Client: My target is the copper resistance protein NlpE from Alcaligenaceae, or possibly one domain of it.

Its sequence is: MMKLTLTCALTLALLAGCAPSQTQSGRGAPPDGHTARNSLDWAGSYEGTLPCADCPGIRTRLILSQDNRYERQTQYLDRQPQPEVVTGSFSWESDGSTIRLDAAGDSQRYFVGENQVTMLYRDGTRPTGPLALHYVLRRAQ

My starting nanobody is: QVQLVESGGGLVQAGGSLRLSCAASGSTSSITYSGWYRQAPGKQRELVAAINDDGELEYADSVKGRFTLSRDNAKNTVYLQMNSLKPEDTAVYYCNVFPDRFYWGQGTQVTVSS

Here is the predicted structure of the unmutated complex.
């Protein structure tokens, strides 16, 4: 026996070209709209040794260029006599502070901070827990 | 640069307890992370418990409530108290530390008989 429940479709098409009201949602967007892309000297070289579950670590160097090109060098310690080098292009995500490498770089995402970048998990979240600080590549100087 | 000495493994009946120790020596002042991992035959090495300088702790879901990680900073030693042991806890247990890269112990066998 079929009986559809009536849907009350009362849509008010309010065309409100309004300026957005002040947001009160906690830690929302930065107050002045500053992002890594527009406010940081992000181009440069970043390095560190990333954790590895079955090796001493992965020596990593990420070089970001102003033209949105990158070079990534990775070397599994104990395993590789020379680093593997990948080059390609990256894009800024809509937050203005996350970059995504192209497919040559496995679409790896990084959060760009002051003099550092943080490698993100595959789902785009920031590392947490006792190893979180070791996913940070620091500016080489 | 860092040397790790593991102890406390062995054979124990299900429901029993063991306490693992990992003492670090050498250039220990830069150690910011210490952990215990385990590897059963034919399986990938997995995290068991870890702690960092801020005291932040992490446990694998399979050991929560049964295992307790503690640290003695004066001795540069971490401990893994393992209670209510089960046969599936049988593995080689490795400690590690991270100053500028992982340094791993050679492992200690834990065998839990039914």

Where do they meet?

Consultant: Mainly at two target loops, Pro51 to Pro56 and Thr128 to Pro130, and at the helical residues Leu131 and His134. Numbering is sequential along each chain, without an antibody scheme. Every structure and outcome here is computed, and nothing is measured.

Client: What does F98H do to the binder?

Consultant: Phe98, in CDR3, rests against the target's His134. Histidine is predicted to diminish binding greatly. No reliable pose emerges, perhaps because a smaller, more polar ring covers this surface poorly.

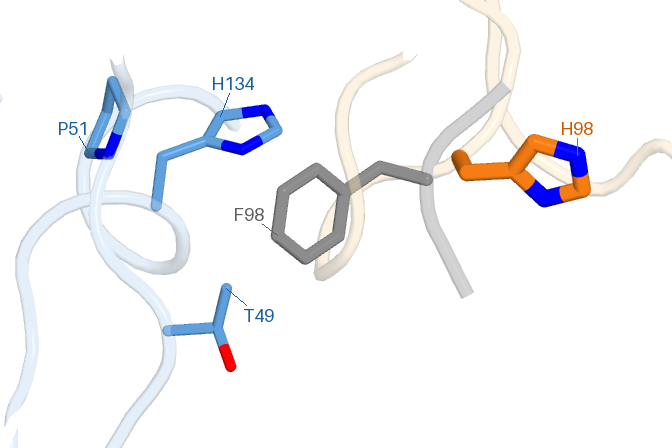
F98H near target Thr49, Pro51 and His134, with the old side chain gray, the new one orange and target residues blue. Only one of the repeated predictions is pictured each time, with dashes for its possible hydrogen bonds; some don't hold up in repeat predictions, and the text doesn't count them.

Client: What about L57V with F102H?

Consultant: Leu57, in CDR2, grazes target Pro130. Phe102, in CDR3, lies against target Pro51, Cys52, Pro56 and Leu131, and shares a backbone hydrogen bond with Pro56. The pair is predicted to be strongly deleterious. Placement becomes uncertain; histidine may be too polar for that nonpolar patch, though neither change is isolated.

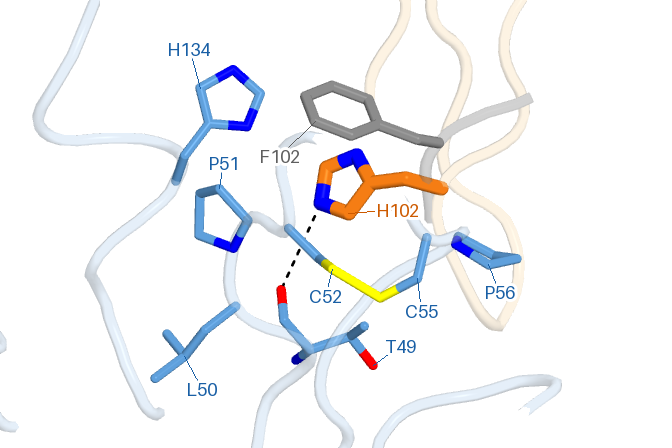
F102H amid target Thr49 to Cys52, Cys55, Pro56 and His134.

Client: And E58Q?

Consultant: Glu58, in CDR2, leans on target Pro130. With glutamine, the design is less likely to bind, by the model, and has no dependable pose. The change keeps the shape and removes the charge, but a proline contact does not explain why that matters.

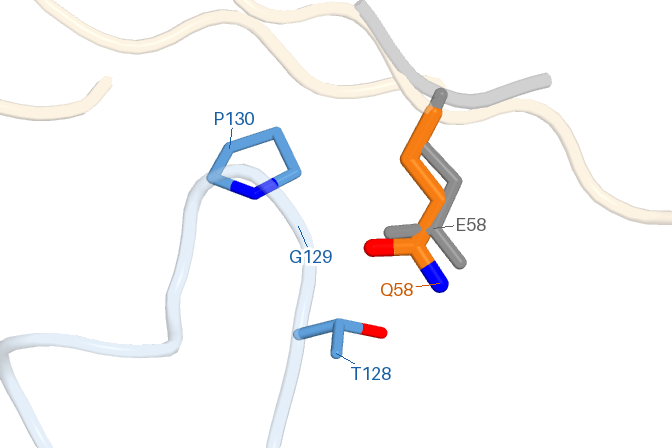
E58Q beside target Thr128, Gly129 and Pro130.

Client: How do T32S and A50G fare together?

Consultant: Thr32, in CDR1, hydrogen-bonds to target His134, and Ala50, in CDR2, touches target Pro130. This step is predicted to boost binding, so both changes enter the best design so far. Ser32 keeps the hydrogen bond, Gly50 only brushes Pro130, and the binder's framework Tyr37 now meets target Ala53. Smaller residues may let the surfaces settle together, but neither change can take the credit alone.

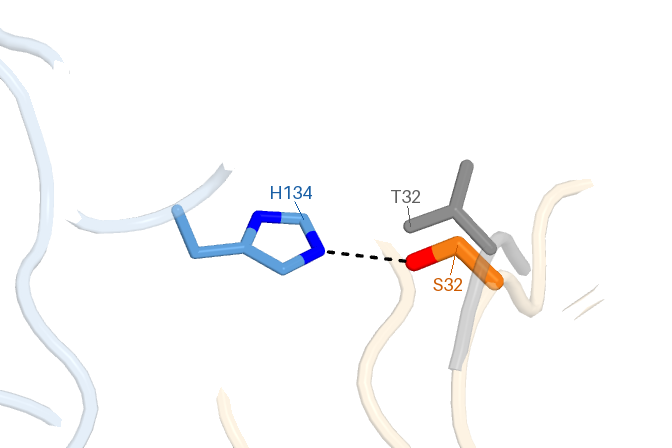
T32S beside target His134.

Client: From there, what about G50A with R101T?

Consultant: Gly50 skims target Pro130, while Arg101, in CDR3, lies along target Pro56 and Leu77. Predicted binding diminishes sharply, leaving no clear pose. Threonine may lack the reach of arginine's long hydrocarbon stem, although restoring alanine could also contribute.

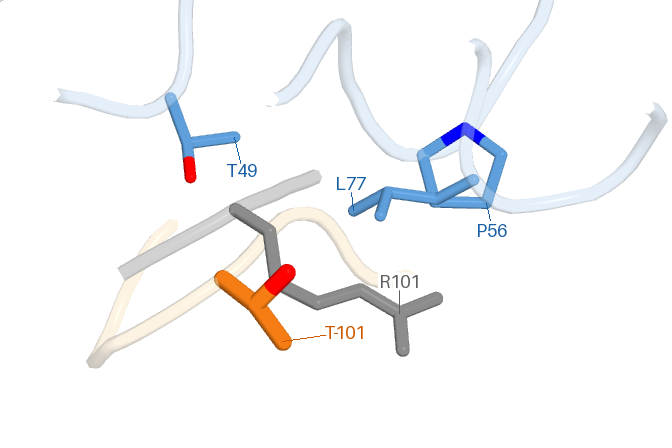
R101T laid onto the earlier pose, near target Thr49, Pro56 and Leu77.

Client: And E58M with R101L?

Consultant: Glu58 contacts target Pro130, and Arg101 target Pro56 and Leu77. By the model, this variant is far less likely to bind. Its contacts are unresolved. Both changes trade a charge for a hydrophobic side chain, so matching nonpolar neighbours seems insufficient.

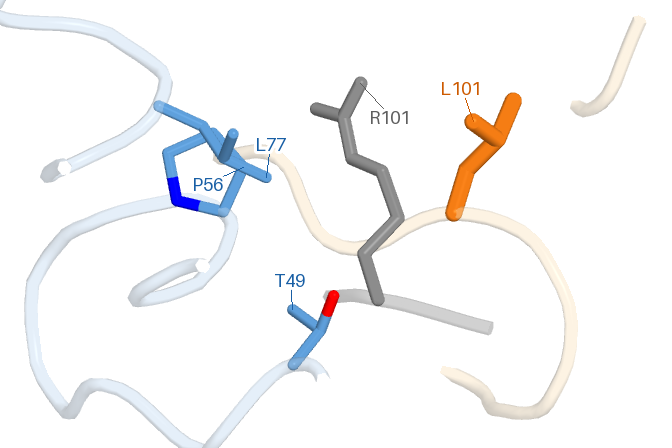
R101L overlaid on the earlier pose, with target Thr49, Pro56 and Leu77.

Client: What happens with G50M and F102V?

Consultant: Gly50 hardly reaches target Pro130, whereas Phe102 sits among target Pro51, Cys52, Pro56 and Leu131. The step is predicted to be highly deleterious, and no convincing complex forms. Methionine might crowd the interface, or valine might underfill the ring's space.

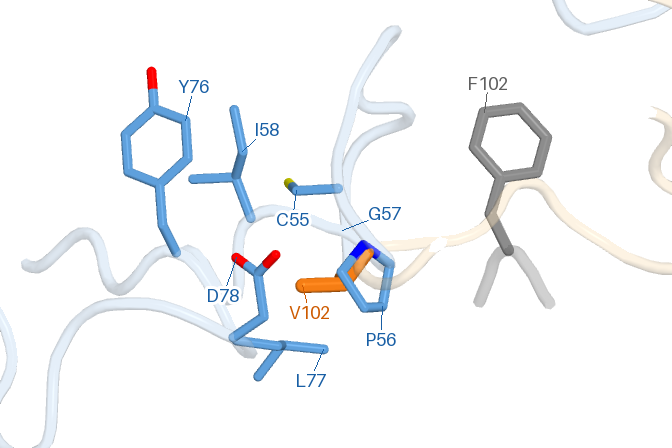
F102V on the earlier pose, with target Cys55 to Ile58 and Tyr76 to Asp78.

Client: How about N52D with F98Y?

Consultant: Asn52, in CDR2, touches target Pro130, and in the best design so far Phe98 meets target Pro51 as well as His134. Together the changes are predicted to diminish binding severely. With no trustworthy pose, I can only suggest that the new charge or the new hydroxyl is costly to bury.

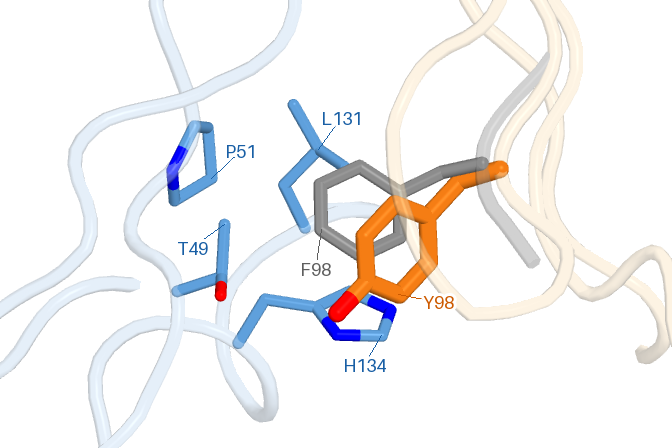
F98Y laid onto the earlier pose, near target Thr49, Pro51, Leu131 and His134.

Client: And F102Y alone?

Consultant: Phe102 occupies the target patch around Pro51 and Pro56. Tyrosine makes the design much less likely to bind, by the model, and its placement is unclear. Only a hydroxyl is added, which suggests the patch has no room or no polar partner for it.

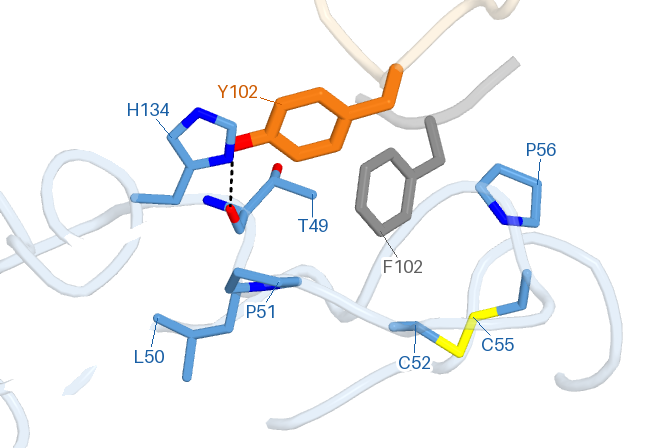
F102Y among target Thr49 to Cys52, Cys55, Pro56 and His134.

Client: What comes of F98G with R101L?

Consultant: Phe98 covers target Pro51 and His134, and Arg101 flanks target Pro56 and Leu77. The prediction is strongly deleterious, with no settled pose. Glycine removes the ring and may loosen CDR3, but its effect cannot be separated from leucine's.

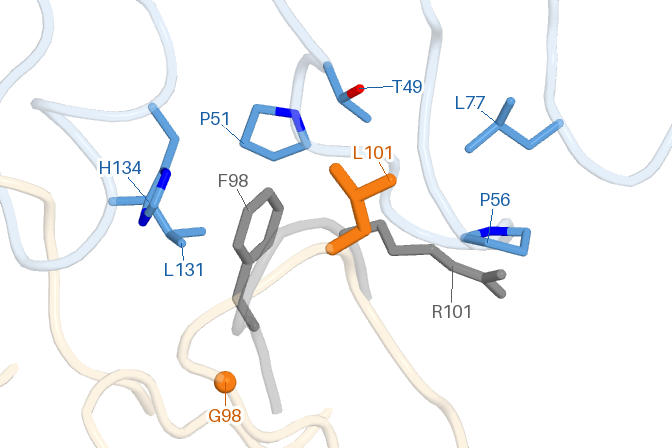
R101L and F98G on the earlier pose, with target Thr49, Pro51, Pro56, Leu77, Leu131 and His134.

Client: What does Y33I do?

Consultant: Tyr33, in CDR1, presses against target Pro130 and Leu131. Isoleucine is predicted to diminish binding greatly. The binder cannot be placed reliably, possibly because a branched side chain cannot reproduce the flat face that a ring offers proline.

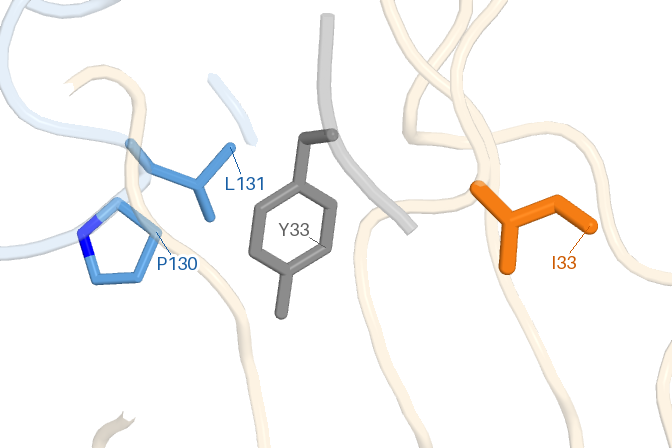
Y33I overlaid on the earlier pose, beside target Pro130 and Leu131.

Client: And F98M with D100T?

Consultant: Phe98 lies on target Pro51 and His134, while its CDR3 neighbour Asp100 just grazes target Thr49. Binding becomes far less likely, by the model, and the new contacts are uncertain. Flexible methionine may replace a rigid ring poorly, or the aspartate may help shape the loop.

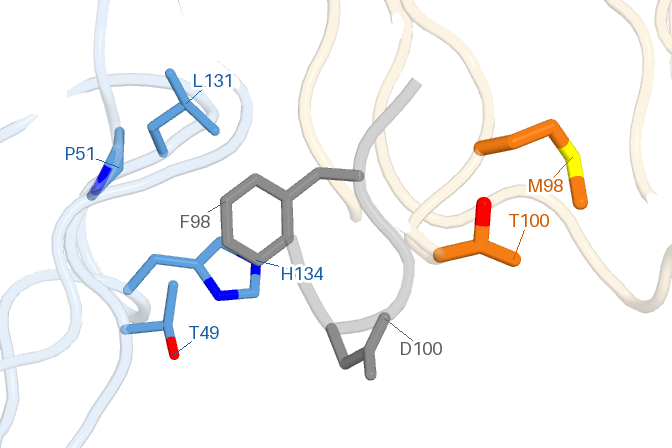
F98M and D100T on the earlier pose, near target Thr49, Pro51, Leu131 and His134.

Client: How does F102R fare?

Consultant: Phe102 nestles against target Pro51, Cys52, Pro56 and Leu131. Arginine is predicted to be very deleterious. No credible pose remains, probably because a long, charged side chain fits badly where a nonpolar ring sits.

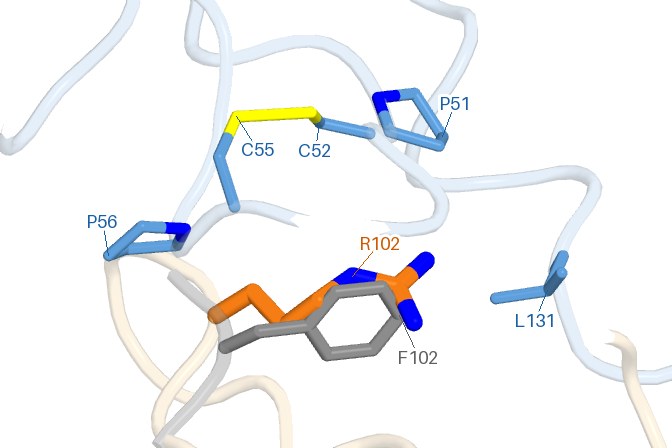
F102R with target Pro51, Cys52, Cys55, Pro56 and Leu131.

Client: What about E58W with F98Y?

Consultant: Glu58 adjoins target Pro130, and Phe98 target Pro51 and His134. This step is predicted to diminish binding steeply, and the arrangement is unresolved. Tryptophan's bulk, the lost charge or tyrosine's hydroxyl could be responsible. F98Y recurs here, but again with a partner, so blame stays open.

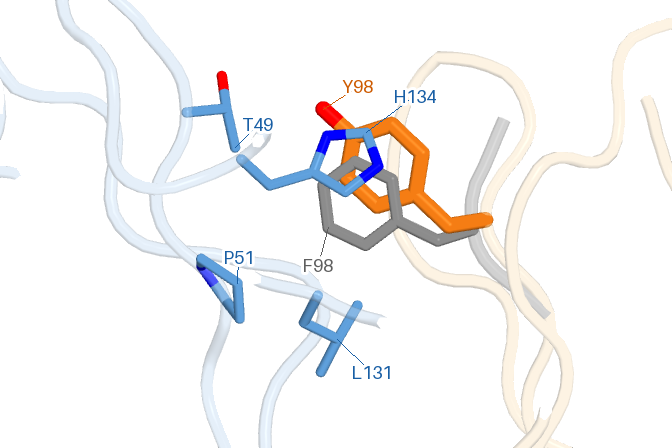
F98Y overlaid on the earlier pose, with target Thr49, Pro51, Leu131 and His134.

Client: And F98W alone?

Consultant: Phe98, as before, touches target Pro51 and His134. Tryptophan is predicted to be strongly beneficial, and joins Ser32 and Gly50 in the best design so far. Trp98 keeps those contacts and extends to Thr49 and Leu50 on a target strand. Its larger ring system probably buries more surface while preserving a flat aromatic face.

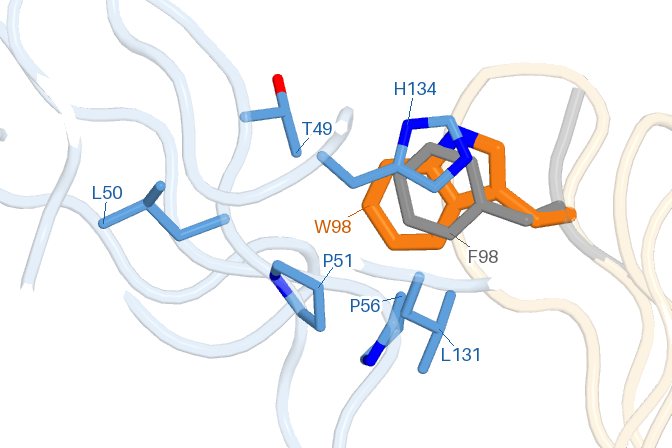
F98W amid target Thr49, Leu50, Pro51, Pro56, Leu131 and His134.

Client: On that design, what does S32F do?

Consultant: Ser32 hydrogen-bonds to target His134. With phenylalanine, the design is far less likely to bind, by the model. Phe32 finds no consistent target contact, although binder Asn52 gains a hydrogen bond to the backbone of target Pro130. That gain apparently cannot offset losing a small polar partner for His134.

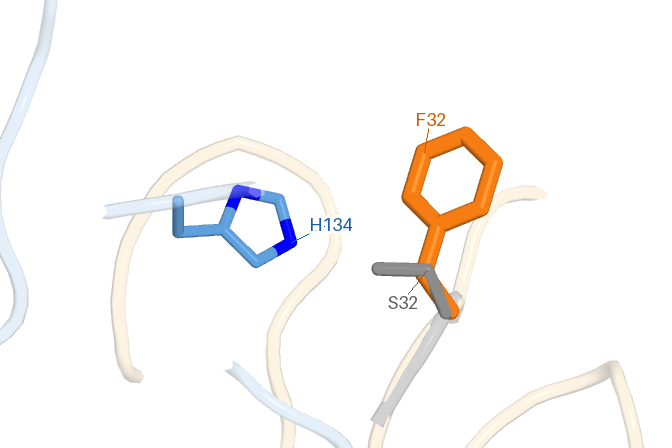
S32F beside target His134.

Client: Which design is best overall?

Consultant: The one carrying T32S, A50G and F98W. By the model, it is far more likely to bind than the starting nanobody, though confidence in its interface is only moderate.

Its sequence is: QVQLVESGGGLVQAGGSLRLSCAASGSTSSISYSGWYRQAPGKQRELVAGINDDGELEYADSVKGRFTLSRDNAKNTVYLQMNSLKPEDTAVYYCNVWPDRFYWGQGTQVTVSS

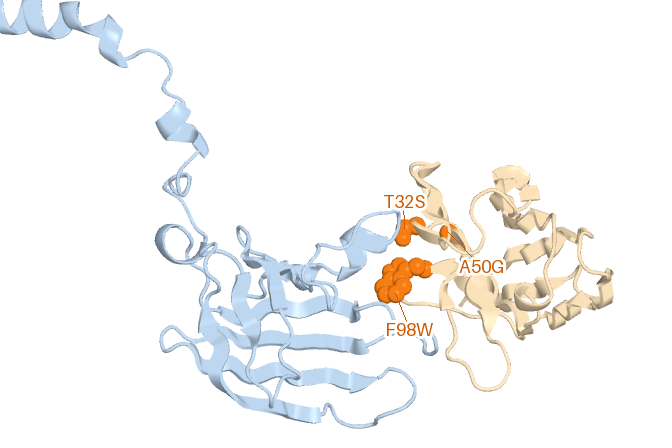
The whole final complex, with the target pale blue, the binder pale orange and side chains that differ from the start as orange spheres.

Client: So what does this target want from a binder?

Consultant: The predictions favor aromatic faces against its proline-rich surface. Binder Trp98 spans target Thr49 to Pro51 and His134, and Tyr33 covers target Pro130 and Leu131. Phe102 fills the patch around target Pro51 and Pro56, with a backbone hydrogen bond to the latter.

Around that core, they favor a small hydrogen-bonding residue at binder position 32 together with glycine at 50, and keeping Glu58 by target Pro130 and Arg101 along target Pro56 and Leu77. The evidence for positions 50 and 101 comes only from paired changes. Binder Asn52 and Glu56 add contact with target Pro130, while framework Tyr37 and Trp104 meet target Ala53, and Trp104 hydrogen-bonds to the backbone of target Cys55.

On the binder, the predictions disfavor histidine at 98, isoleucine at 33, glutamine at 58, phenylalanine at 32, and replacing Phe102, even with something as similar as tyrosine.